Q: What surface does this nanobody cover on its target, the phosphocarrier protein HPr?

A: It lies across a face of beta strands, reaching the neighboring loops and the edge of a helix. The structures and binding outcomes discussed here are all computed predictions, not assay measurements.

Q: Here are the sequences, each numbered straight along its chain rather than by an antibody scheme.

Target: MGVGSVERAITVAATAGLHARPAAEFVRLASAHPGAVEVRAEGRPPVDGASILGLMTLDVDRGETIVVAVDGPEAEALLDRLEAILDPG

Starting nanobody: QVQLVESGGGLVQAGGSLRLSCAASGSIDRILLMGWYRQAPGKQRELVATINSGGRIYYADSVKGRFTISRDNAKNTVYLQMNSLKPEDTAVYYCRHIIWVGGRLNYYWGQGTQVTVSS

Folding the sequences together gives this model.
């Protein structure tokens, strides 16, 4: 049973958007997670958050909003860390 | 279905204030994000501010320090307090939300409310 599936909308504030260093850090955290991490942007198919090629396909810039879905243990904690990468304020 | 209705727009002199409201109604499972966009004549629609389900807030650089987004979750209503208004803030303001409805992720827009700032 997939317990702990959680979704969060994140407006990207990082200057580089979901590219370069923020994207690499996002993938690193998502790849270490024992469950699934999925990223969605309006009008695009969902992508694997652990895939750098997937994230590049979304082409998300600063000021755009994505929805991140996390399945598995510690989903809220992972989402907090992923959000901090994208909105480092 | 889900409906977003904006209110609170109007005509105000530069330096003044307005407070916009956007009430969401209908069959709503969960609101993931509430937001405000604006569109001036002849320009592209631009993001103004968002607040997500966890309370995390984003502001466009052009409005930081002057506008404040807030919400009342019991009423499914988001607000935009606009202070120190400038003629450049003249636009139609739209609310735009990301909402789970029927187990699906949906994006909704309101009809817009006009804000006019005279010099």
């Amino acid at each position: 049973m997939g317990v702990g599936s959680v979704e969060r909308a994140i407006t990207v504030a990082a200057t580089a958007g979901l590219h370069a260093r923020p994207a690499a850090e996002f993938v690193r955290l998502a790849s270490a997670h024992p469950g699934a991490v999925e990223v969605r942007a309006e009008g695009r198919p969902p992508v694997d958050g652990a895939s750098i090629l997937g994230l590049m396909t979304l082409d998300v810039d600063r000021g755009e909003t994505i929805v991140v879905a996390v399945d598995g243990p510690e989903a809220e904690a992972l989402l907090d860390r992923l959000e901090a990468i994208l909105d480092p304020g | 279905q889900v409906q977003l209705v904006e209110s609170g727009g109007g005509l105000v002199q530069a330096g003044g204030s307005l407070r916009l409201s956007c009430a969401a109604s209908g069959s709503i499972d969960r609101i993931l994000l509430m937001g405000w966009y604006r569109q001036a004549p002849g320009k592209q629609r631009e993001l103004v501010a968002t607040i997500n389900s966890g309370g995390r807030i984003y502001y466009a650089d052009s409005v930081k320090g002057r506008f404040t987004i807030s919400r009342d979750n019991a009423k499914n209503t988001v607000y935009l307090q606009m202070n120190s208004l400038k003629p450049e803030d003249t636009a139609v303001y739209y609310c735009r939300h990301i909402i789970w409805v029927g187990g699906r992720l949906n994006y909704y827009w309101g009809q817009g409310t006009q804000v006019t700032v005279s010099s």

How do they meet?

A: The binder's L32, I98 and L105 gather around target V67, while its T50, N52 and Y58 lie along the target stretch from A9 to A13. Around the rim, binder R30, R56, D61 and R96 form salt bridges with target E7, D87, R62 and E42, respectively.

Q: Should the binder replacement L33N go into an affinity-maturation round?

A: It is optional, since predicted binding is about the same. In CDR1, leucine rests against target A9; asparagine keeps that contact and also reaches target T65. The position seems to accept a polar side chain, but with no clear gain, the starting design stays.

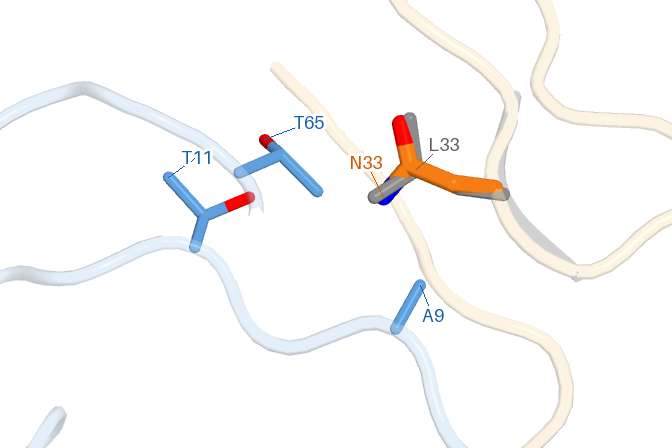
L33N beside target A9, T11 and T65, with the old side chain gray, the new one orange and target residues blue. The close-ups each come from a single predicted structure, whose polar contacts are dashed; only those that persist from model to model count as bonds in the text.

Q: How does N52K look for binding?

A: Very poor; predicted binding deteriorates sharply. This CDR2 asparagine hydrogen-bonds to the backbone of target A9 and to target E83, whereas the lysine mutant has no reliable docked arrangement. Lysine might seem a natural partner for glutamate, but it is probably too long here, and it cannot both donate and accept hydrogen bonds as an amide does.

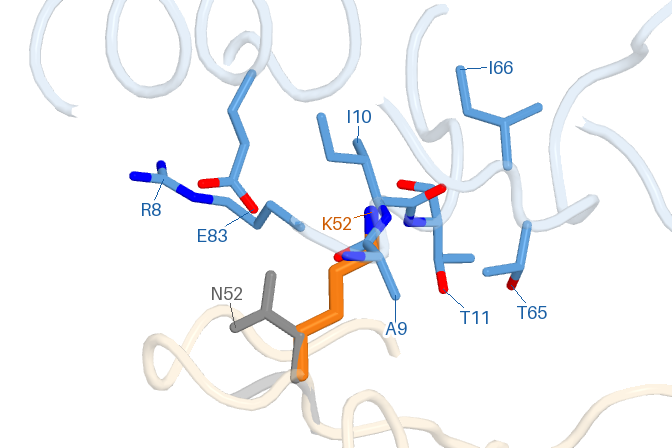
N52K overlaid on the earlier pose, near target A9, T11 and E83.

Q: How does Y58L change binding?

A: It leaves predicted binding about as is, and is not kept. The CDR2 tyrosine covers target T11, A13 and G63, and leucine still covers T11 and A13. Nearby, binder Y37 gains a hydrogen bond to the target's G63 backbone and binder L47 meets T11, while binder I98 leaves target V67. The aromatic ring appears dispensable when another sizable nonpolar group stands in.

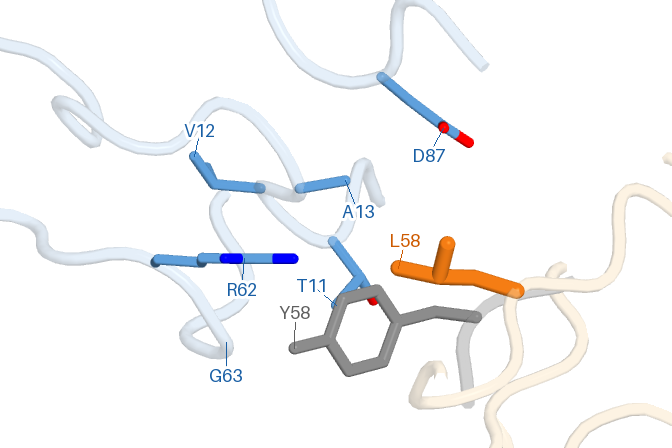
Y58L near target T11, A13 and G63.

Q: Any binding benefit from L32A together with L105W?

A: None; the pair is a serious predicted liability. Both leucines, in CDR1 and CDR3, sit against target V67, and without them no dependable complex emerges. Alanine may leave a gap and tryptophan may crowd the site, but their effects cannot be separated.

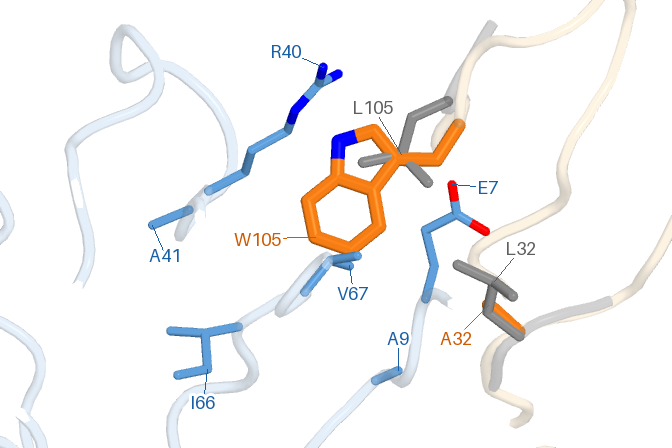
L32A and L105W overlaid on the earlier pose, around target E7, R40 and V67.

Q: What do I98F and L105P together do to binding?

A: They greatly weaken it in the prediction. Both original CDR3 side chains touch target V67, and the mutant's placement is too uncertain to read contacts from. A rigid ring could fit badly where isoleucine sits, or proline could distort the loop; either or both may be responsible.

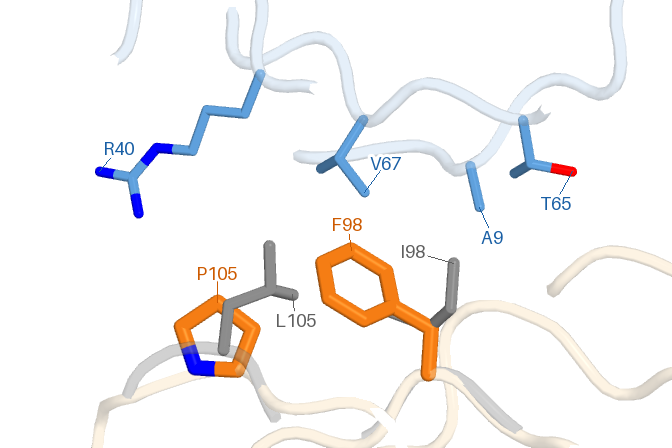
I98F and L105P overlaid on the earlier pose, near target R40, T65 and V67.

Q: Should Y58G go forward for affinity maturation?

A: No; it is predicted to undermine binding severely. Glycine has no side chain to lay over target T11, A13 and G63, and the nanobody finds no convincing position. Since leucine is tolerated here, the likely problem is lost bulk, perhaps along with a floppier backbone.

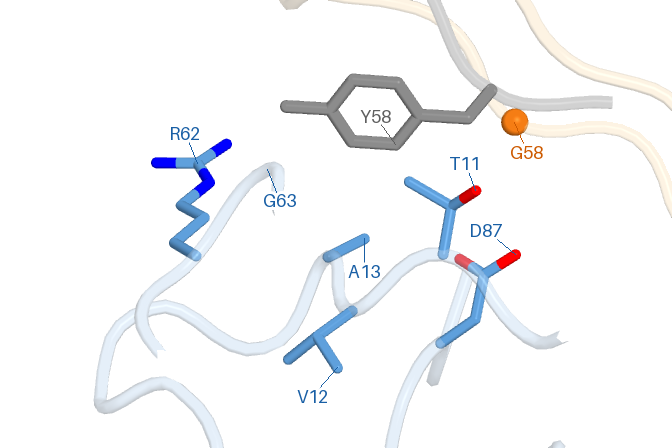
Y58G near target T11, A13 and G63.

Q: How does L32F look?

A: Poor, with a large drop in predicted binding. Leucine's contact with target V67 gives way to a complex that cannot be modelled with confidence. Phenylalanine is also hydrophobic, so this spot probably selects for size and shape as well.

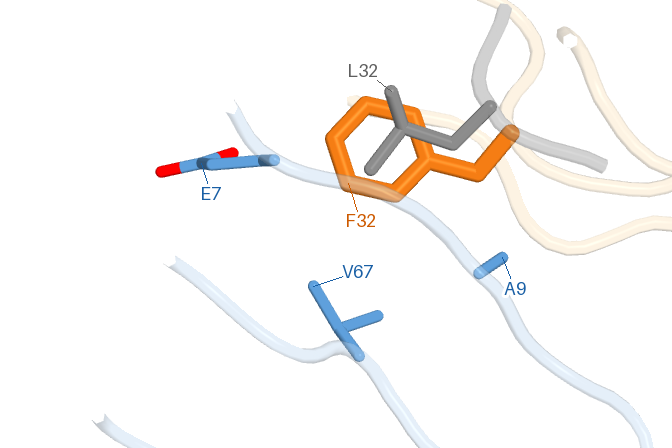
L32F beside target E7, A9 and V67.

Q: Briefly, what is the effect of I98D?

A: It erodes predicted binding badly, and no trustworthy binding mode remains. Isoleucine offers target V67 a nonpolar surface. Aspartate would presumably have to shed water there with no positive partner to compensate, which is costly for a charged group.

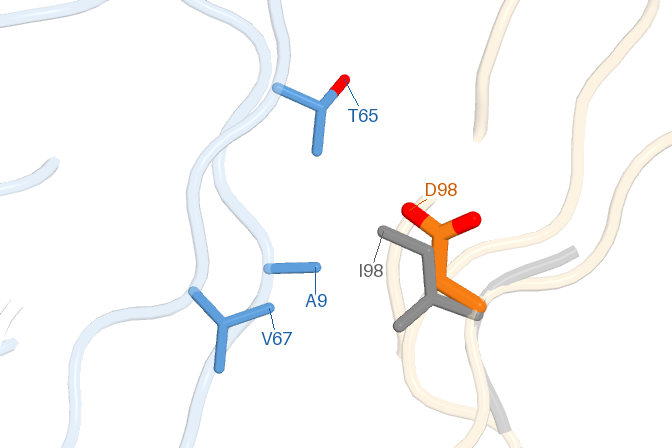
I98D overlaid on the earlier pose, near target A9, T65 and V67.

Q: Is there any benefit from T50L?

A: No, it is a major liability for predicted binding. This CDR2 threonine hydrogen-bonds to target T11, and the leucine mutant does not settle clearly onto the target. Leucine lacks the hydroxyl and takes more room, both plausible drawbacks against a polar partner. The starting design is still the best design so far.

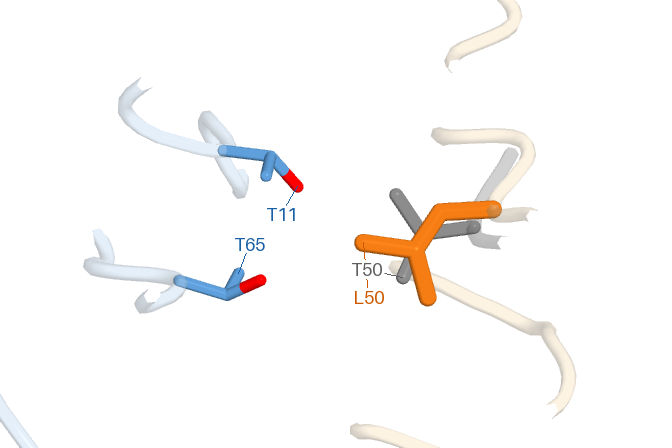
T50L beside target T11 and T65.

Q: What does combining L33Q and Y107W do?

A: It strengthens predicted binding, and this mutant becomes the best design so far. Glutamine retains leucine's contact with target A9, leans on target T65, and hydrogen-bonds to both T65 and target T11. In CDR3, tyrosine touches target E42, while the broader tryptophan also reaches target A41 and V67. E42 loses its salt bridge with binder R96 but gains a hydrogen bond from binder framework residue W109.

Glutamine's extra length may allow bonds that asparagine misses at position 33, and tryptophan covers more surface. Because they arrive together, neither replacement can take the credit alone.

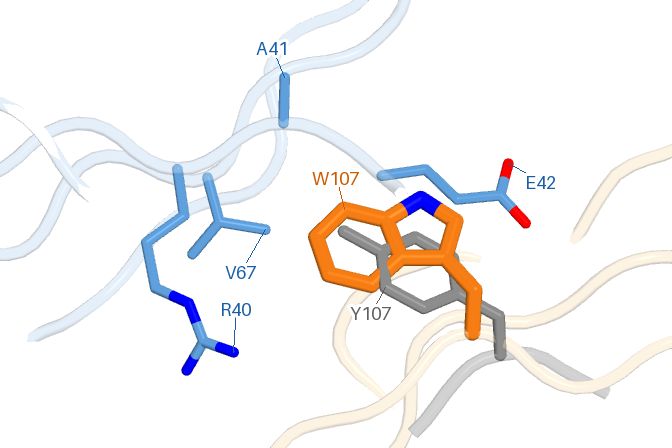
Y107W near target R40, A41, E42 and V67.

Q: With those two in place, should R56Y join the maturation round?

A: No; it seems to undermine binding in the model. The CDR2 arginine lies against target E83 and D87, forming a salt bridge with D87 and a hydrogen bond to its backbone. Tyrosine still touches and hydrogen-bonds to D87, but loses the salt bridge and the E83 contact, and binder Y58 slips off target G63. This acidic patch appears to prefer a positive charge.

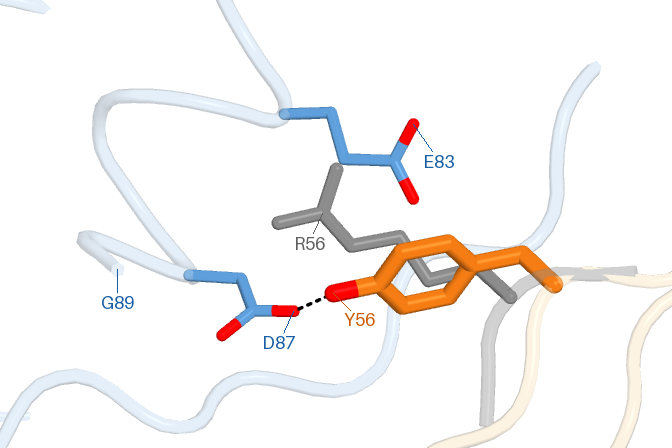
R56Y near target E83 and D87.

Q: How does R56K paired with Y58G look?

A: Poor; predicted binding declines. Lysine forms a salt bridge with target E83 but gives up arginine's hold on D87, and glycine makes no lasting contact where tyrosine covered the target. Binder T50 and N52 lose their hydrogen bonds to target T11 and E83, though binder Y37 and L47 pick up contacts with target G63 and T11.

The setback is smaller than for Y58G alone, but the parent design differs, so this does not show that lysine helps. Neither replacement is kept.

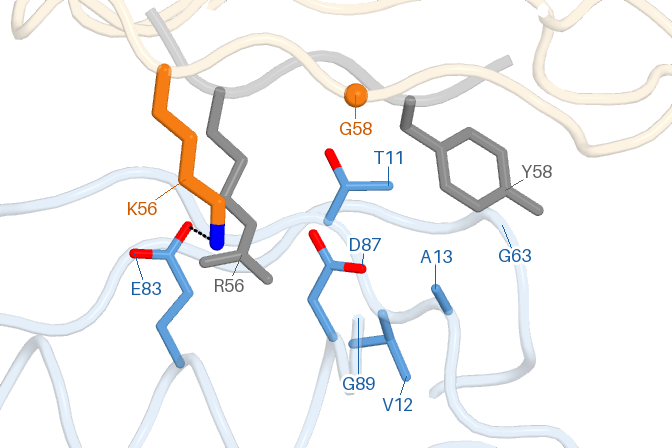
R56K and Y58G near target T11, A13, E83 and D87.

Q: In short, how does N52K change binding now that the binder carries Q33 and W107?

A: It again erodes predicted binding steeply. Asparagine's hydrogen bonds to target E83 and the A9 backbone give way to an unresolved docking arrangement. The same result in both backgrounds strengthens the inference that this site needs a compact polar group.

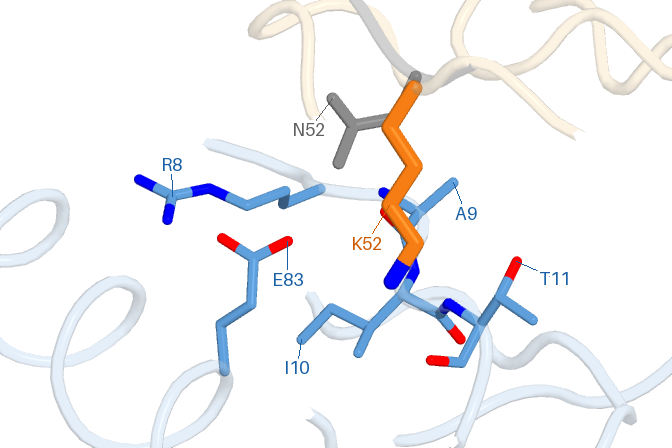
N52K overlaid on the preceding design's pose, near target A9, T11 and E83.

Q: Any binding benefit from L105D?

A: Yes, a predicted benefit, making this the best design so far. In its parent, the leucine touches target V67 and R40 and makes a backbone hydrogen bond to R40. Aspartate stays against V67 and engages R40 through a salt bridge instead. Binder L32 also gains contact with target E7, while binder Y58 loses target G63.

The comparison with I98D is useful. Both put an acid beside V67, but position 105 has an arginine within reach, which probably makes the charge worthwhile.

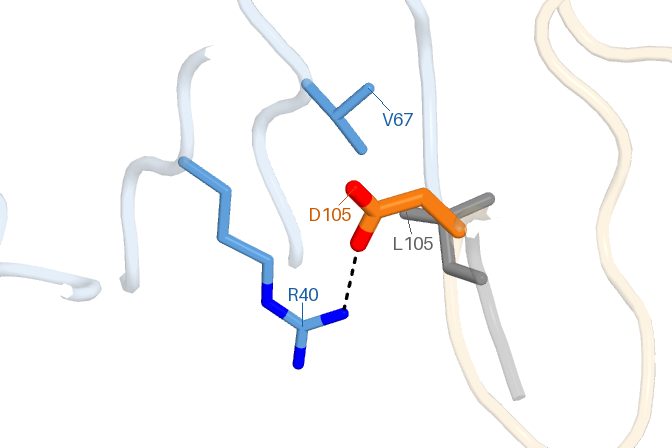
L105D beside target R40 and V67.

Q: With D105 carried forward, what do L32V and W100Y together do?

A: They weaken predicted binding greatly. Leucine touches target E7 and V67, whereas the shorter valine meets target A9 instead. In CDR3, tryptophan rests on E7, which tyrosine only grazes. Binder D105 ends up near the like-charged E7, binder N52 loses its hydrogen bond to target E83, and binder R56 and W107 lose packing against target D87 and T65. The smaller side chains may let the whole interface shift, though the blame cannot be divided.

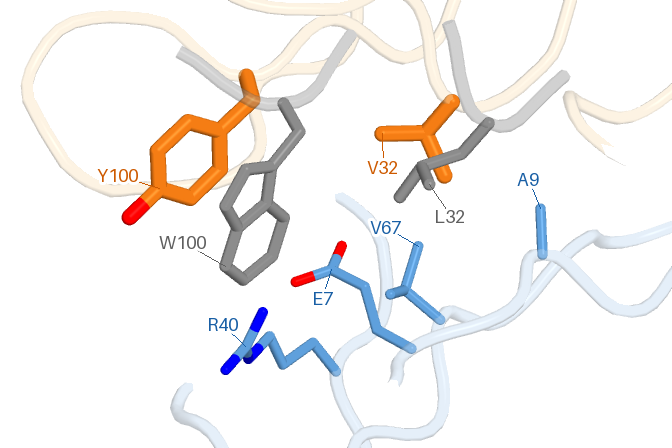
L32V and W100Y near target E7, A9, R40 and V67.

Q: Should N106D go into the maturation round?

A: No; it is expected to undermine binding heavily. This CDR3 asparagine has no persistent target contact, and aspartate only brushes target R40. Binder D105 and W107 gain contacts with R40, but D105 also comes close to target E7, and binder L32 and W107 lose target E7 and T65, respectively. A second adjacent acid may rearrange the loop and bring negative charges together, so the mutant is set aside.

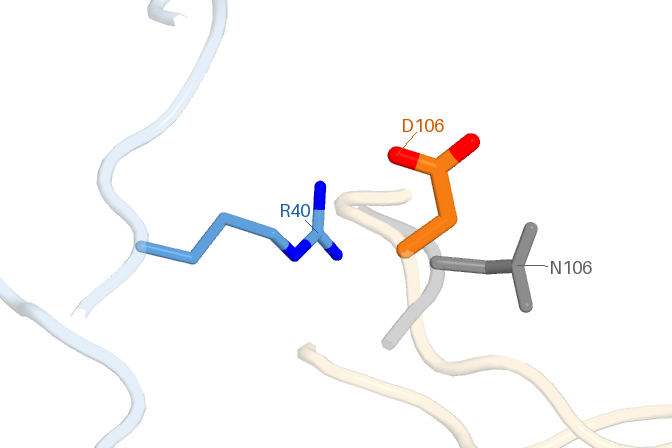
N106D near target R40.

Q: How does D29S look for binding?

A: Promising: predicted binding improves, and the replacement is kept. Neither aspartate nor serine at this CDR1 position holds a contact with the target, so direct contacts do not explain the gain. Elsewhere, binder W100 gains packing against target V67, and binder D105 against target R40. Removing a negative charge near an acidic surface, or subtly reshaping the loop, might contribute.

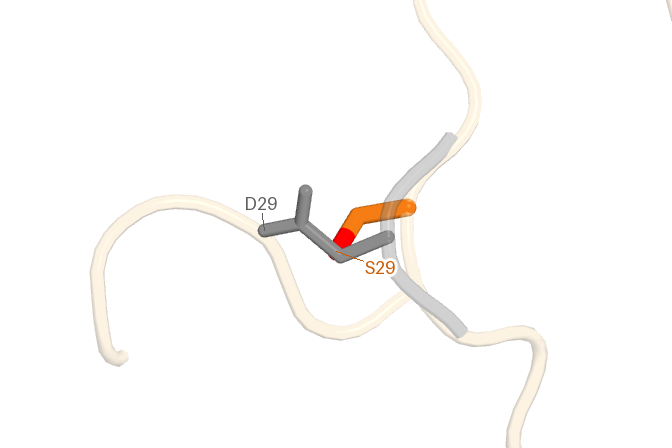
D29S, with no target residue close enough to be drawn.

Q: Which design comes out best overall?

A: The one carrying D29S, L33Q, L105D and Y107W. Its predicted binding is far better than the starting design's, and its interface is modelled with confidence.

Final nanobody: QVQLVESGGGLVQAGGSLRLSCAASGSISRILQMGWYRQAPGKQRELVATINSGGRIYYADSVKGRFTISRDNAKNTVYLQMNSLKPEDTAVYYCRHIIWVGGRDNWYWGQGTQVTVSS

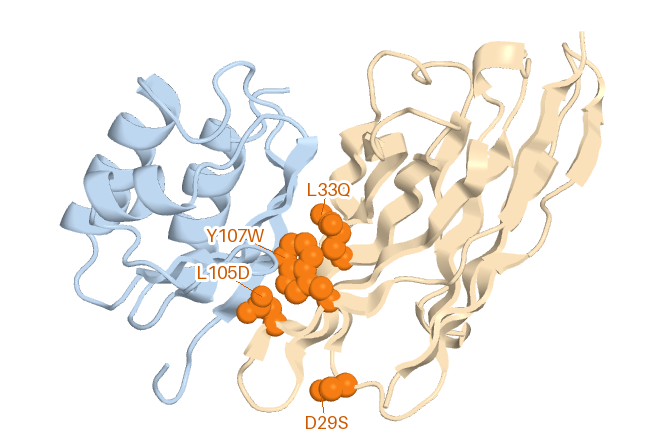
The whole final complex, with the target pale blue, the binder pale orange and side chains that differ from the start as orange spheres.

Q: What does this target want from a binder?

A: The predictions favor well-fitted nonpolar side chains around target V67, supplied by binder L32, I98 and W100. Along the neighboring strands they favor hydrogen bonding, with compact T50 and N52 facing target T11, A9 and E83. Binder Q33 reaching target T11 and T65, and W107 spreading over target A41, E42 and T65, are favored as a pair. Binder position 58 needs some bulk over target T11 and A13, and either tyrosine or leucine serves.

At the rim they favor matched charges, especially binder R56 against target D87 and binder D105 against target R40. Binder R30 and D61 also pair with target E7 and R62, though no mutant tests them, and serine is preferred to aspartate at binder position 29.

In the binder, the predictions argue against resizing L32, putting long or bulky side chains at 50 or 52, stripping 58 to glycine, neutralizing 56, and adding an acid at 98 or 106. A new charge seems to pay only where it can firmly reach an opposite one.